# Shaping a nanobody against an HPt domain

The target is an HPt (histidine phosphotransfer) domain-containing protein from Nitrosopumilus, possibly just one domain of it. The nanobody is modelled on a mostly helical site that mixes charged and hydrophobic side chains.

Target sequence: MSDEFLAVATREIGEDLAGLEAIFTICKNDRDVISNADNFQKHTHKIRGLAPMMGKASLGKISGSLDTLLKTVLPGNDVDGIFDLLSEILPFMKSLMADDACDFLAVEEKISKIQNVSN

Starting nanobody: QVQLQESGGGLVQAGGSLRLSCAASGRTISDFAMGWFRQAPGKEREFVAAIKRFSGRTNYADSVKGRFTISRDNAKNTVYLQMNSLKPEDTAVYYCAADLLGLRRDEYDYWGQGTQVTVSS

Modelled complex:
């Protein structure tokens, strides 16, 4: 990978994380999150694709789990606590850019339980 | 791994106040959502209060709202529970707990040893 490619990808992931935060800032409750799922999903989709290329595999997996939740679970179900989930997950994703995946497995497992409830 | 140690329990008269502390070691409390739970003799452990890791949002059991306040001091690596207007039914062993997300009351991963609070009438 060229240094120029890595710099552009880093900037784009940063912009998508800021986009997620900006959307979340206007949400007040679970209903607002669900109403904005498409807007959230376009950012999580891009991060899902870019983060592994940056060597941020943990961010990529978290983004993928969240992307799936936003795309396939929220439109078909009421998910209690999605606002509280995002209030903690979005800053966690930001921290994965700056730090290793020291808590990744535990966090990913908690997200996966939400996805499994609809089965 | 994080280790949690509660202190500040004791005997207090109804209407009184008490402040519990939870000192953490091994890891910083800024890595966790923090919570307080309690267990009275013959009862199941129940949720008391929590503070989220990132948002700082606090949640309380209905039985303690307006009387108890959870707070954290990252510089001292310590979480507090300020307990005011204490009642005999607040008598219990109080436990500090930590979790990476703190979304569910039954999913806290790390626990202290507990401190006894006894409220006399």
């Amino acid at each position: 990978m060229s240094d120029e490619f890595l710099a552009v990808a880093t900037r784009e992931i940063g912009e998508d994380l800021a986009g997620l935060e900006a959307i979340f800032t206007i949400c007040k409750n679970d209903r607002d999150v669900i109403s904005n799922a498409d807007n959230f999903q376009k950012h999580t989709h891009k991060i899902r694709g870019l983060a592994p290329m940056m060597g941020k595999a943990s961010l990529g997996k978290i983004s993928g789990s969240l992307d799936t939740l936003l795309k396939t679970v929220l439109p078909g179900n009421d998910v209690d606590g999605i606002f509280d989930l995002l209030s903690e997950i979005l800053p966690f994703m930001k921290s994965l850019m700056a730090d290793d995946a020291c808590d990744f497995l535990a966090v990913e497992e908690k997200i996966s339980k939400i996805q499994n409830v609809s089965n | 791994q994080v280790q949690l140690q509660e202190s500040g329990g004791g005997l207090v008269q109804a209407g009184g106040s008490l402040r519990l502390s939870c000192a953490a070691s091994g890891r910083t409390i800024s890595d966790f959502a923090m919570g307080w739970f309690r267990q009275a003799p013959g009862k199941e452990r129940e949720f008391v209060a929590a503070i989220k890791r990132f948002s700082g949002r606090t949640n309380y059991a209905d039985s303690v709202k307006g009387r108890f306040t959870i707070s954290r001091d990252n510089a001292k690596n310590t979480v507090y529970l300020q307990m005011n207007s204490l009642k005999p039914e607040d008598t219990a062993v109080y436990y500090c707990a930590a979790d990476l997300l703190g979304l569910r009351r039954d999913e806290y991963d790390y626990w202290g040893q507990g401190t006894q609070v006894t409220v006399s009438s």

Numbering is sequential along each chain, with no antibody scheme. The binder's CDR2 loop lies around target Asp84 and Glu88, while CDR3 reaches target Val107, Lys110 and Lys113. Every structure and every effect on binding described here is computed, not measured.

## 1. F54S

Binder Phe54 rests against target Glu88, Pro91 and Phe92, with a backbone hydrogen bond to Glu88. What does F54S do?

The variant is predicted to bind worse than the start, which remains the running best. It has no reliable pose, but serine probably cannot cover the surface that the ring does.

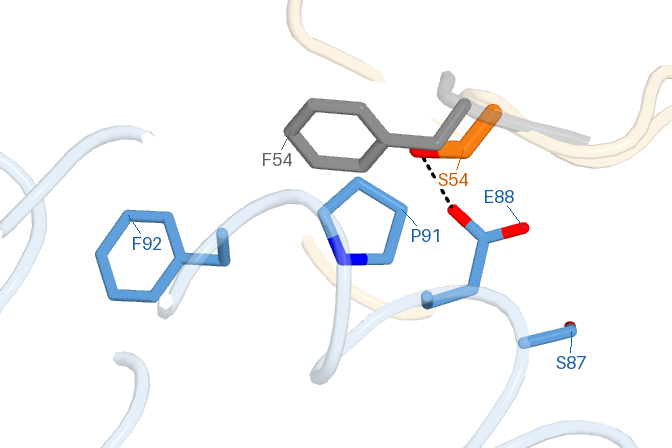
F54S near target Glu88, Pro91 and Phe92, with the old side chain gray, the new one orange and target residues blue. Here and below, any dashes link polar atoms that lie close in one sampled model; the text follows the consensus of the predictions, so the two can differ.

## 2. F54Y, D99T, L100M, L101R

Binder Phe54 covers target Pro91 and Phe92, and Asp99 forms a salt bridge with target Lys110. Binder Leu100 touches target Asp103 and Val107, and Leu101 touches target Ile89, Val107 and Lys110. What follows from F54Y, D99T, L100M and L101R together?

They are predicted to diminish binding. The pose is uncertain, though removing an acid and adding arginine near target Lys110 may upset the charge balance.

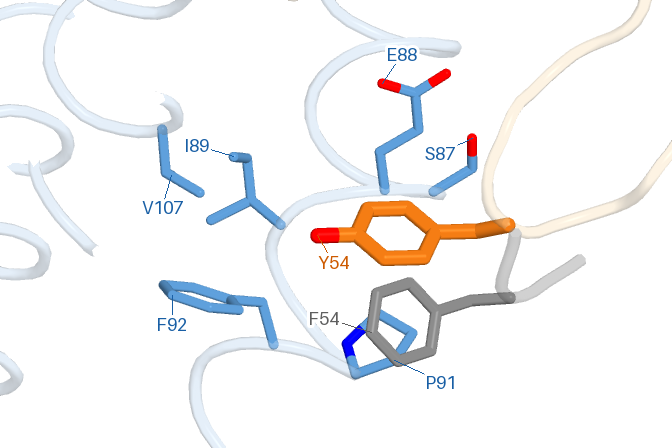
F54Y beside target Glu88, Pro91 and Phe92.

## 3. K52F, E107D

Binder Lys52 leans on target Glu88, and binder Glu107 pairs with target Lys113. How do K52F and E107D fare?

This variant is predicted to bind better and becomes the running best, carrying both substitutions forward. Phe52 lies against target Asp84 and Glu88. Asp107 keeps the salt bridge to target Lys113, presses against it, and adds a salt bridge and backbone hydrogen bond to target Lys110. Binder Arg104 now touches target Lys113, while Leu100 leaves target Asp103. The shorter acid may fit the lysine pair better, but either substitution could be responsible.

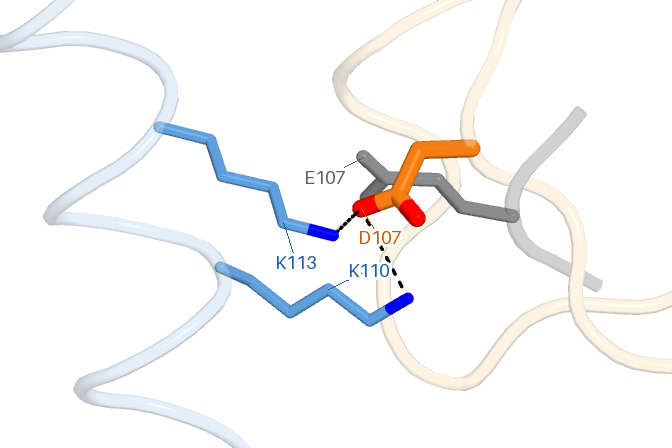
E107D with target Lys110 and Lys113.

## 4. L101A

In the running best, binder Leu101 sits against target Lys110. What happens when L101A trims it to a methyl group?

Predicted binding is far worse, and no dependable pose emerges. A lysine has a hydrocarbon stem, which alanine is probably too short to cover here.

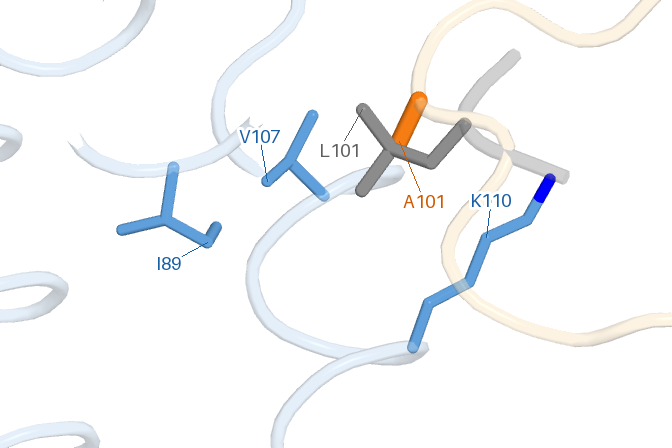
L101A among target Ile89, Val107 and Lys110.

## 5. R57Y, L101W

Binder Arg57 touches target Phe83 and forms a salt bridge with target Asp84, while Leu101 meets target Lys110. How does the site take two aromatic rings, R57Y and L101W?

The pair is predicted to diminish binding sharply. The new contacts are unresolved, but tyrosine lacks the charge for a salt bridge and tryptophan may crowd its neighbours.

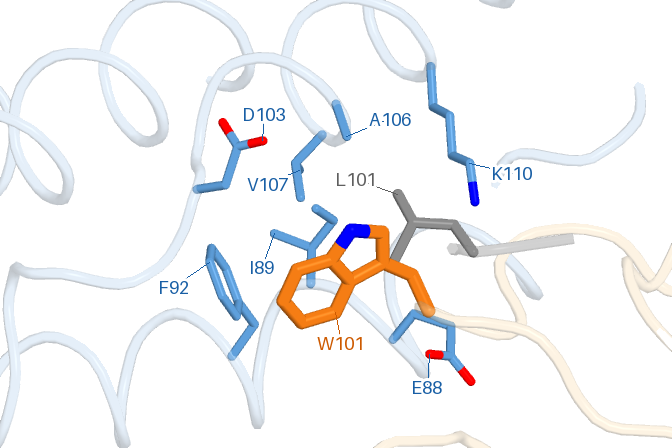
L101W with target Ile89, Phe92, Val107 and Lys110.

## 6. F52Y, R53Y

Binder Phe52 contacts target Asp84 and Glu88, and binder Arg53 makes a backbone hydrogen bond to that glutamate. What do F52Y and R53Y bring?

The variant is predicted to bind far worse and cannot be placed with confidence. Losing a positive charge near an acidic surface could be the cause, as could the added hydroxyl at position 52.

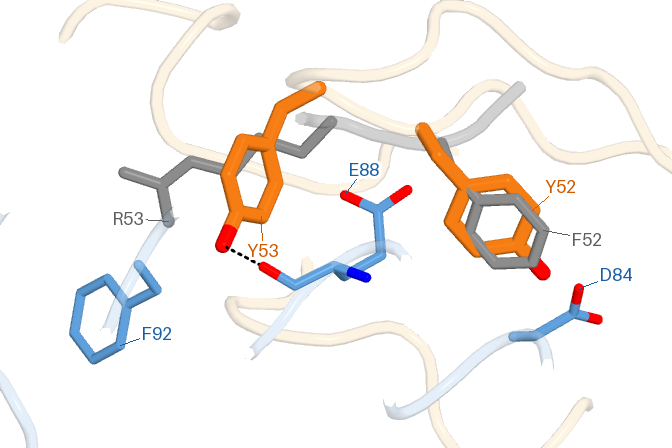
R53Y and F52Y near target Asp84, Glu88 and Phe92.

## 7. F52G, R53Y, R57G, L100I

Between them, binder Phe52, Arg53 and Arg57 engage target Phe83, Asp84 and Glu88, while binder Leu100 touches target Ala106 and Val107. Where do F52G, R53Y, R57G and L100I lead?

They lead to far worse predicted binding, with no settled pose. Two glycines remove contacting side chains and may loosen CDR2, although no substitution is tested alone here.

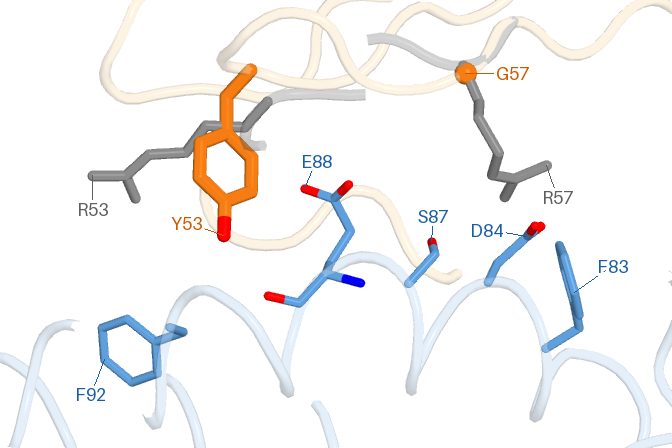
R53Y and R57G, laid onto the earlier design's pose, near target Phe83, Asp84 and Glu88.

## 8. L103N, R104H

Binder Leu103 lies against target Asp84 and Leu85, and binder Arg104 against target Lys113. What is the effect of L103N with R104H?

Together they are predicted to diminish binding greatly, leaving the pose in doubt. Polar asparagine may be a poor partner for target Leu85, but histidine could share the blame.

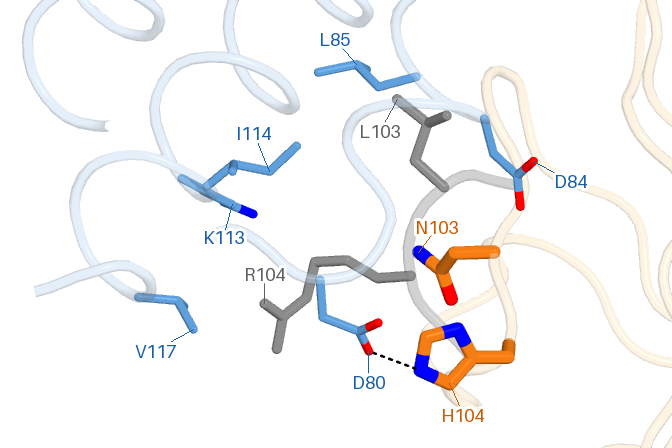
L103N and R104H with target Asp84, Leu85 and Lys113.

## 9. R104W

Binder Arg104 runs alongside target Lys113, one positive side chain against another. What if R104W puts an uncharged ring there?

The variant is predicted to bind far worse. No trustworthy pose shows why, though a broad, rigid ring may not fit where flexible arginine does.

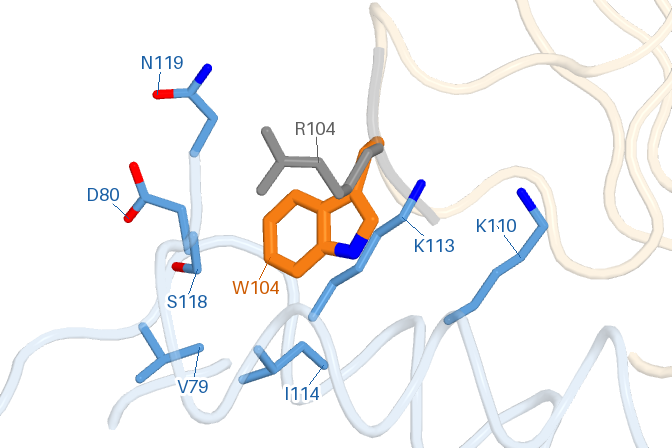
R104W near target Asp80, Lys110, Lys113 and Ile114.

## 10. R53Y, F54Y, R57N, D99W

Binder Arg53 and Phe54 make backbone hydrogen bonds to target Glu88, while Arg57 and Asp99 pair with target Asp84 and Lys110, respectively. How does the nanobody respond to R53Y, F54Y, R57N and D99W?

It is predicted to bind far worse, and its placement is unclear. Removing the charges behind two salt bridges is a plausible cause.

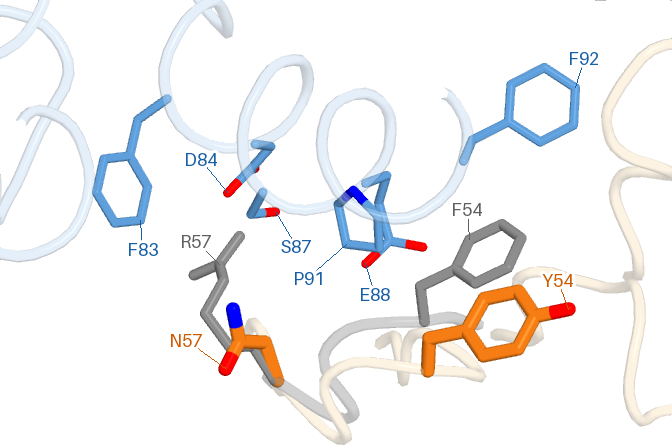
F54Y and R57N, laid onto the earlier design's pose, with target Asp84, Glu88 and Phe92.

## 11. F54K

The ring of binder Phe54 touches target Pro91 and Phe92, and also the acidic Glu88. What does a positive charge, through F54K, do here?

This substitution is predicted to diminish binding severely, and it yields no convincing pose. Taken with serine, lysine suggests that hydrophobic coverage matters more here than a possible charge pair.

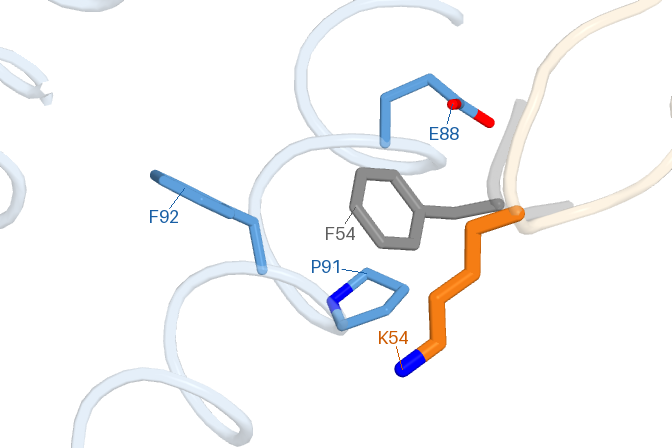
F54K, laid onto the earlier design's pose, beside target Glu88, Pro91 and Phe92.

## 12. L101V, R104I

Binder Leu101 and Arg104 rest on target Lys110 and Lys113, respectively. How do the branched hydrophobic side chains of L101V and R104I compare?

The variant is predicted to bind far worse, with contacts too uncertain to assign. Both new residues branch close to the backbone, which may limit their reach or reshape CDR3.

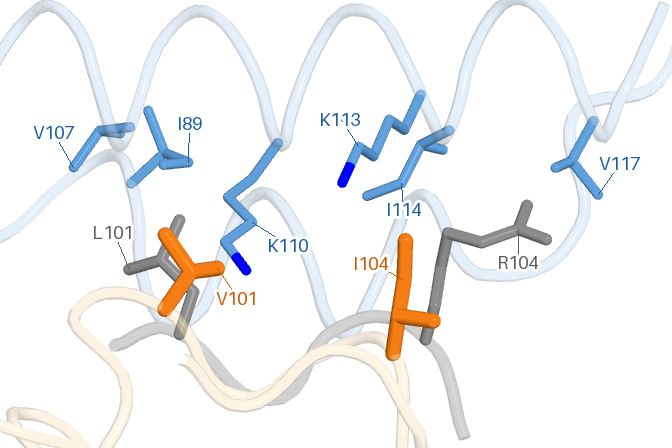
L101V and R104I among target Val107, Lys110 and Lys113.

## 13. R57S

Binder Arg57 spans target Phe83 and Asp84. What does R57S do by itself?

Far worse binding is predicted, without a reliable pose. Serine has neither the length nor the charge of arginine, so the contact with the ring and the salt bridge are probably both lost.

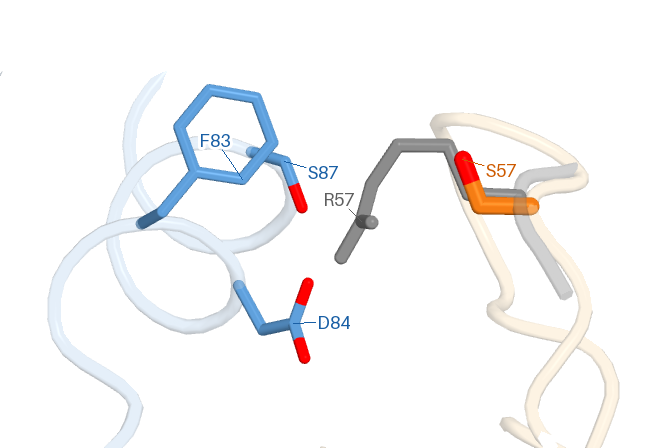
R57S near target Phe83, Asp84 and Ser87.

## 14. R104D

Binder Arg104 touches the positively charged target Lys113. What happens when R104D reverses the binder's charge there?

The reversal is predicted to diminish binding. Asp104 makes no lasting target contact. Binder Asp107 also loses its salt bridge and backbone hydrogen bond to target Lys110, along with its packing against target Lys113. The two nearby acids may repel each other and shift the loop.

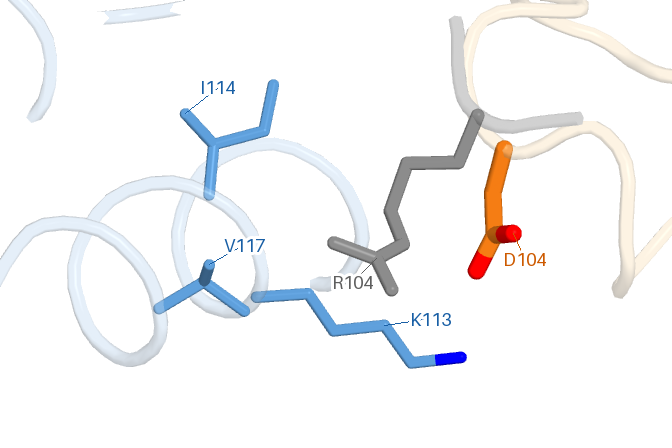
R104D with target Lys113, Ile114 and Val117.

## 15. L101N

Binder Leu101 contacts target Lys110. What comes of L101N, which offers a polar side chain of similar size?

The variant is predicted to bind far worse and finds no clear pose. Together with alanine, this suggests that the position needs both adequate size and hydrophobic character.

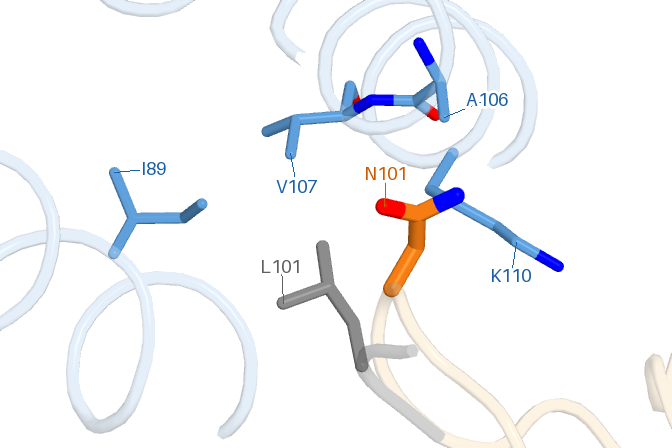
L101N, laid onto the earlier design's pose, near target Ile89, Val107 and Lys110.

## 16. L100V

Binder Leu100 sits on target Ala106 and Val107. What does shortening it with L100V do?

The substitution is predicted to boost binding and joins the running best. Val100 keeps both contacts and adds target Asp103 and Lys110. Binder Leu101 gains target Val107, binder Asp107 presses against target Lys110, and Arg104 leaves target Lys113. The compact valine may let this part of CDR3 settle closer to the helix.

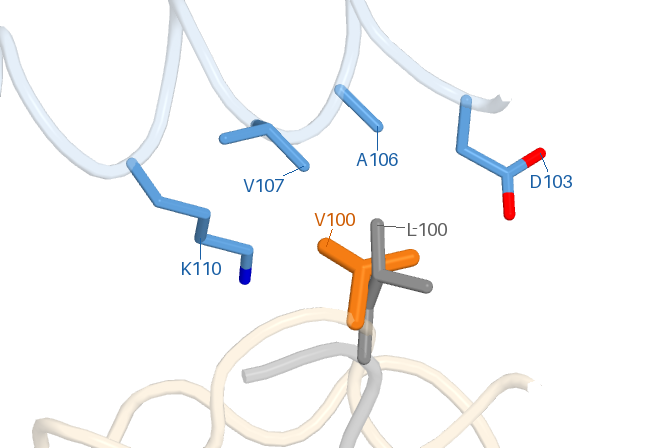
L100V among target Asp103, Ala106, Val107 and Lys110.

## 17. F54W, N59F, D99I, L101N

Binder Phe54 covers target Glu88, Pro91 and Phe92, and Asn59 only grazes target Asp84. Binder Asp99 pairs with target Lys110, while Leu101 touches that lysine and target Val107. What do F54W, N59F, D99I and L101N add up to?

They are predicted to diminish binding steeply, with no credible pose. L101N is unfavorable alone in the previous running best, and removing the acid at position 99 may add to the cost.

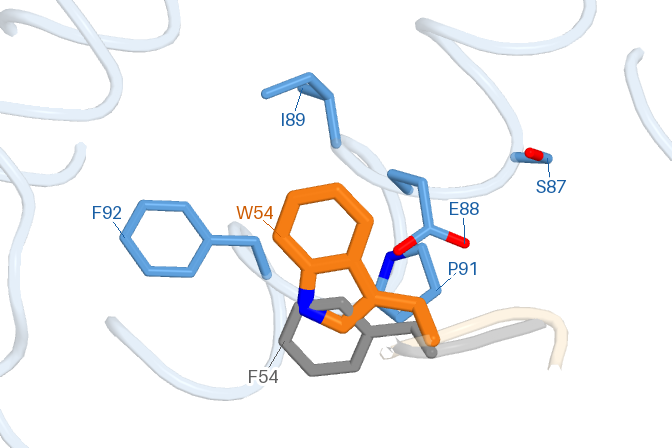
F54W, laid onto the earlier design's pose, with target Glu88, Pro91 and Phe92.

## 18. T28S, F32Y, S55T, L103V

Binder Thr28 and Phe32, in CDR1, make no consistent target contact. Binder Ser55 hydrogen-bonds to target Glu88, and Leu103 touches target Asp84 and Leu85. How do T28S, F32Y, S55T and L103V turn out?

The variant is predicted to bind better, and all four enter the running best. Ser28 and Tyr32 still lack consistent contacts, Thr55 keeps the hydrogen bonds and adds packing against target Glu88, and Val103 retains both neighbours. Binder Arg53 takes over from Arg27 in a salt bridge with target Asp103, which Val100 no longer touches. Binder Asn59 gains a hydrogen bond to target Asp84, and Asp99 now also rests against target Lys110. Threonine's extra methyl may help, but the credit cannot be divided.

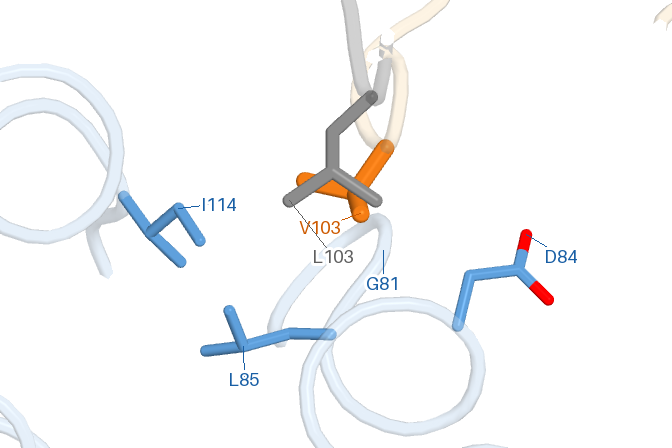
L103V beside target Gly81, Asp84, Leu85 and Ile114.

## What this target wants from a binder

The overall best is variant 18, carrying T28S, F32Y, K52F, S55T, L100V, L103V and E107D. It is predicted to bind far better than the start, with a confidently modelled interface.

Final sequence: QVQLQESGGGLVQAGGSLRLSCAASGRSISDYAMGWFRQAPGKEREFVAAIFRFTGRTNYADSVKGRFTISRDNAKNTVYLQMNSLKPEDTAVYYCAADVLGVRRDDYDYWGQGTQVTVSS

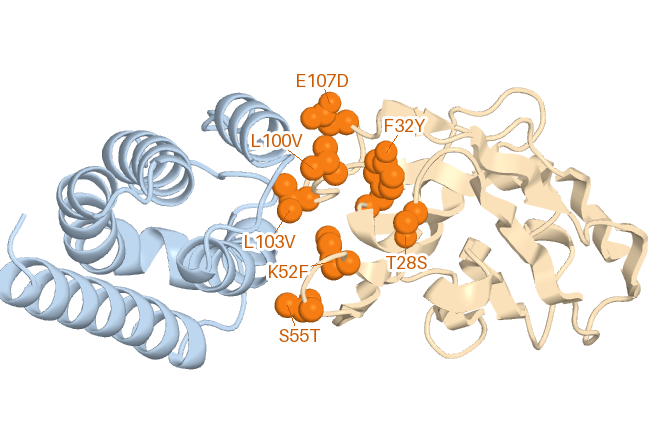
The final complex, with the target pale blue, the binder pale orange and side chains that differ from the start as orange spheres.

In CDR2, the predictions favor phenylalanine at binder position 54, over target Pro91 and Phe92, and a long, positive arginine at 57 for target Asp84. The best design surrounds target Glu88 with Phe52, Thr55 and backbone hydrogen bonds involving positions 53 to 55, while Arg53 reaches target Asp103.

In CDR3, they favor aspartates at binder positions 99, 107 and 109, all paired with target Lys110, with Asp107 also reaching target Lys113. Modest hydrophobic side chains complete the surface: valine at 100 against target Ala106 and Val107, leucine at 101 along target Lys110, and valine or leucine at 103 beside target Leu85.

The predictions disfavor small polar or positively charged residues at binder position 54, serine at 57, a tiny or polar residue at 101, and tryptophan or aspartate at 104. Arg104 seems worth keeping even though it ends without a steady target contact. Evidence against other rings at 54, or against replacing Arg53 or Asp99, is less direct because those substitutions appear only in combination.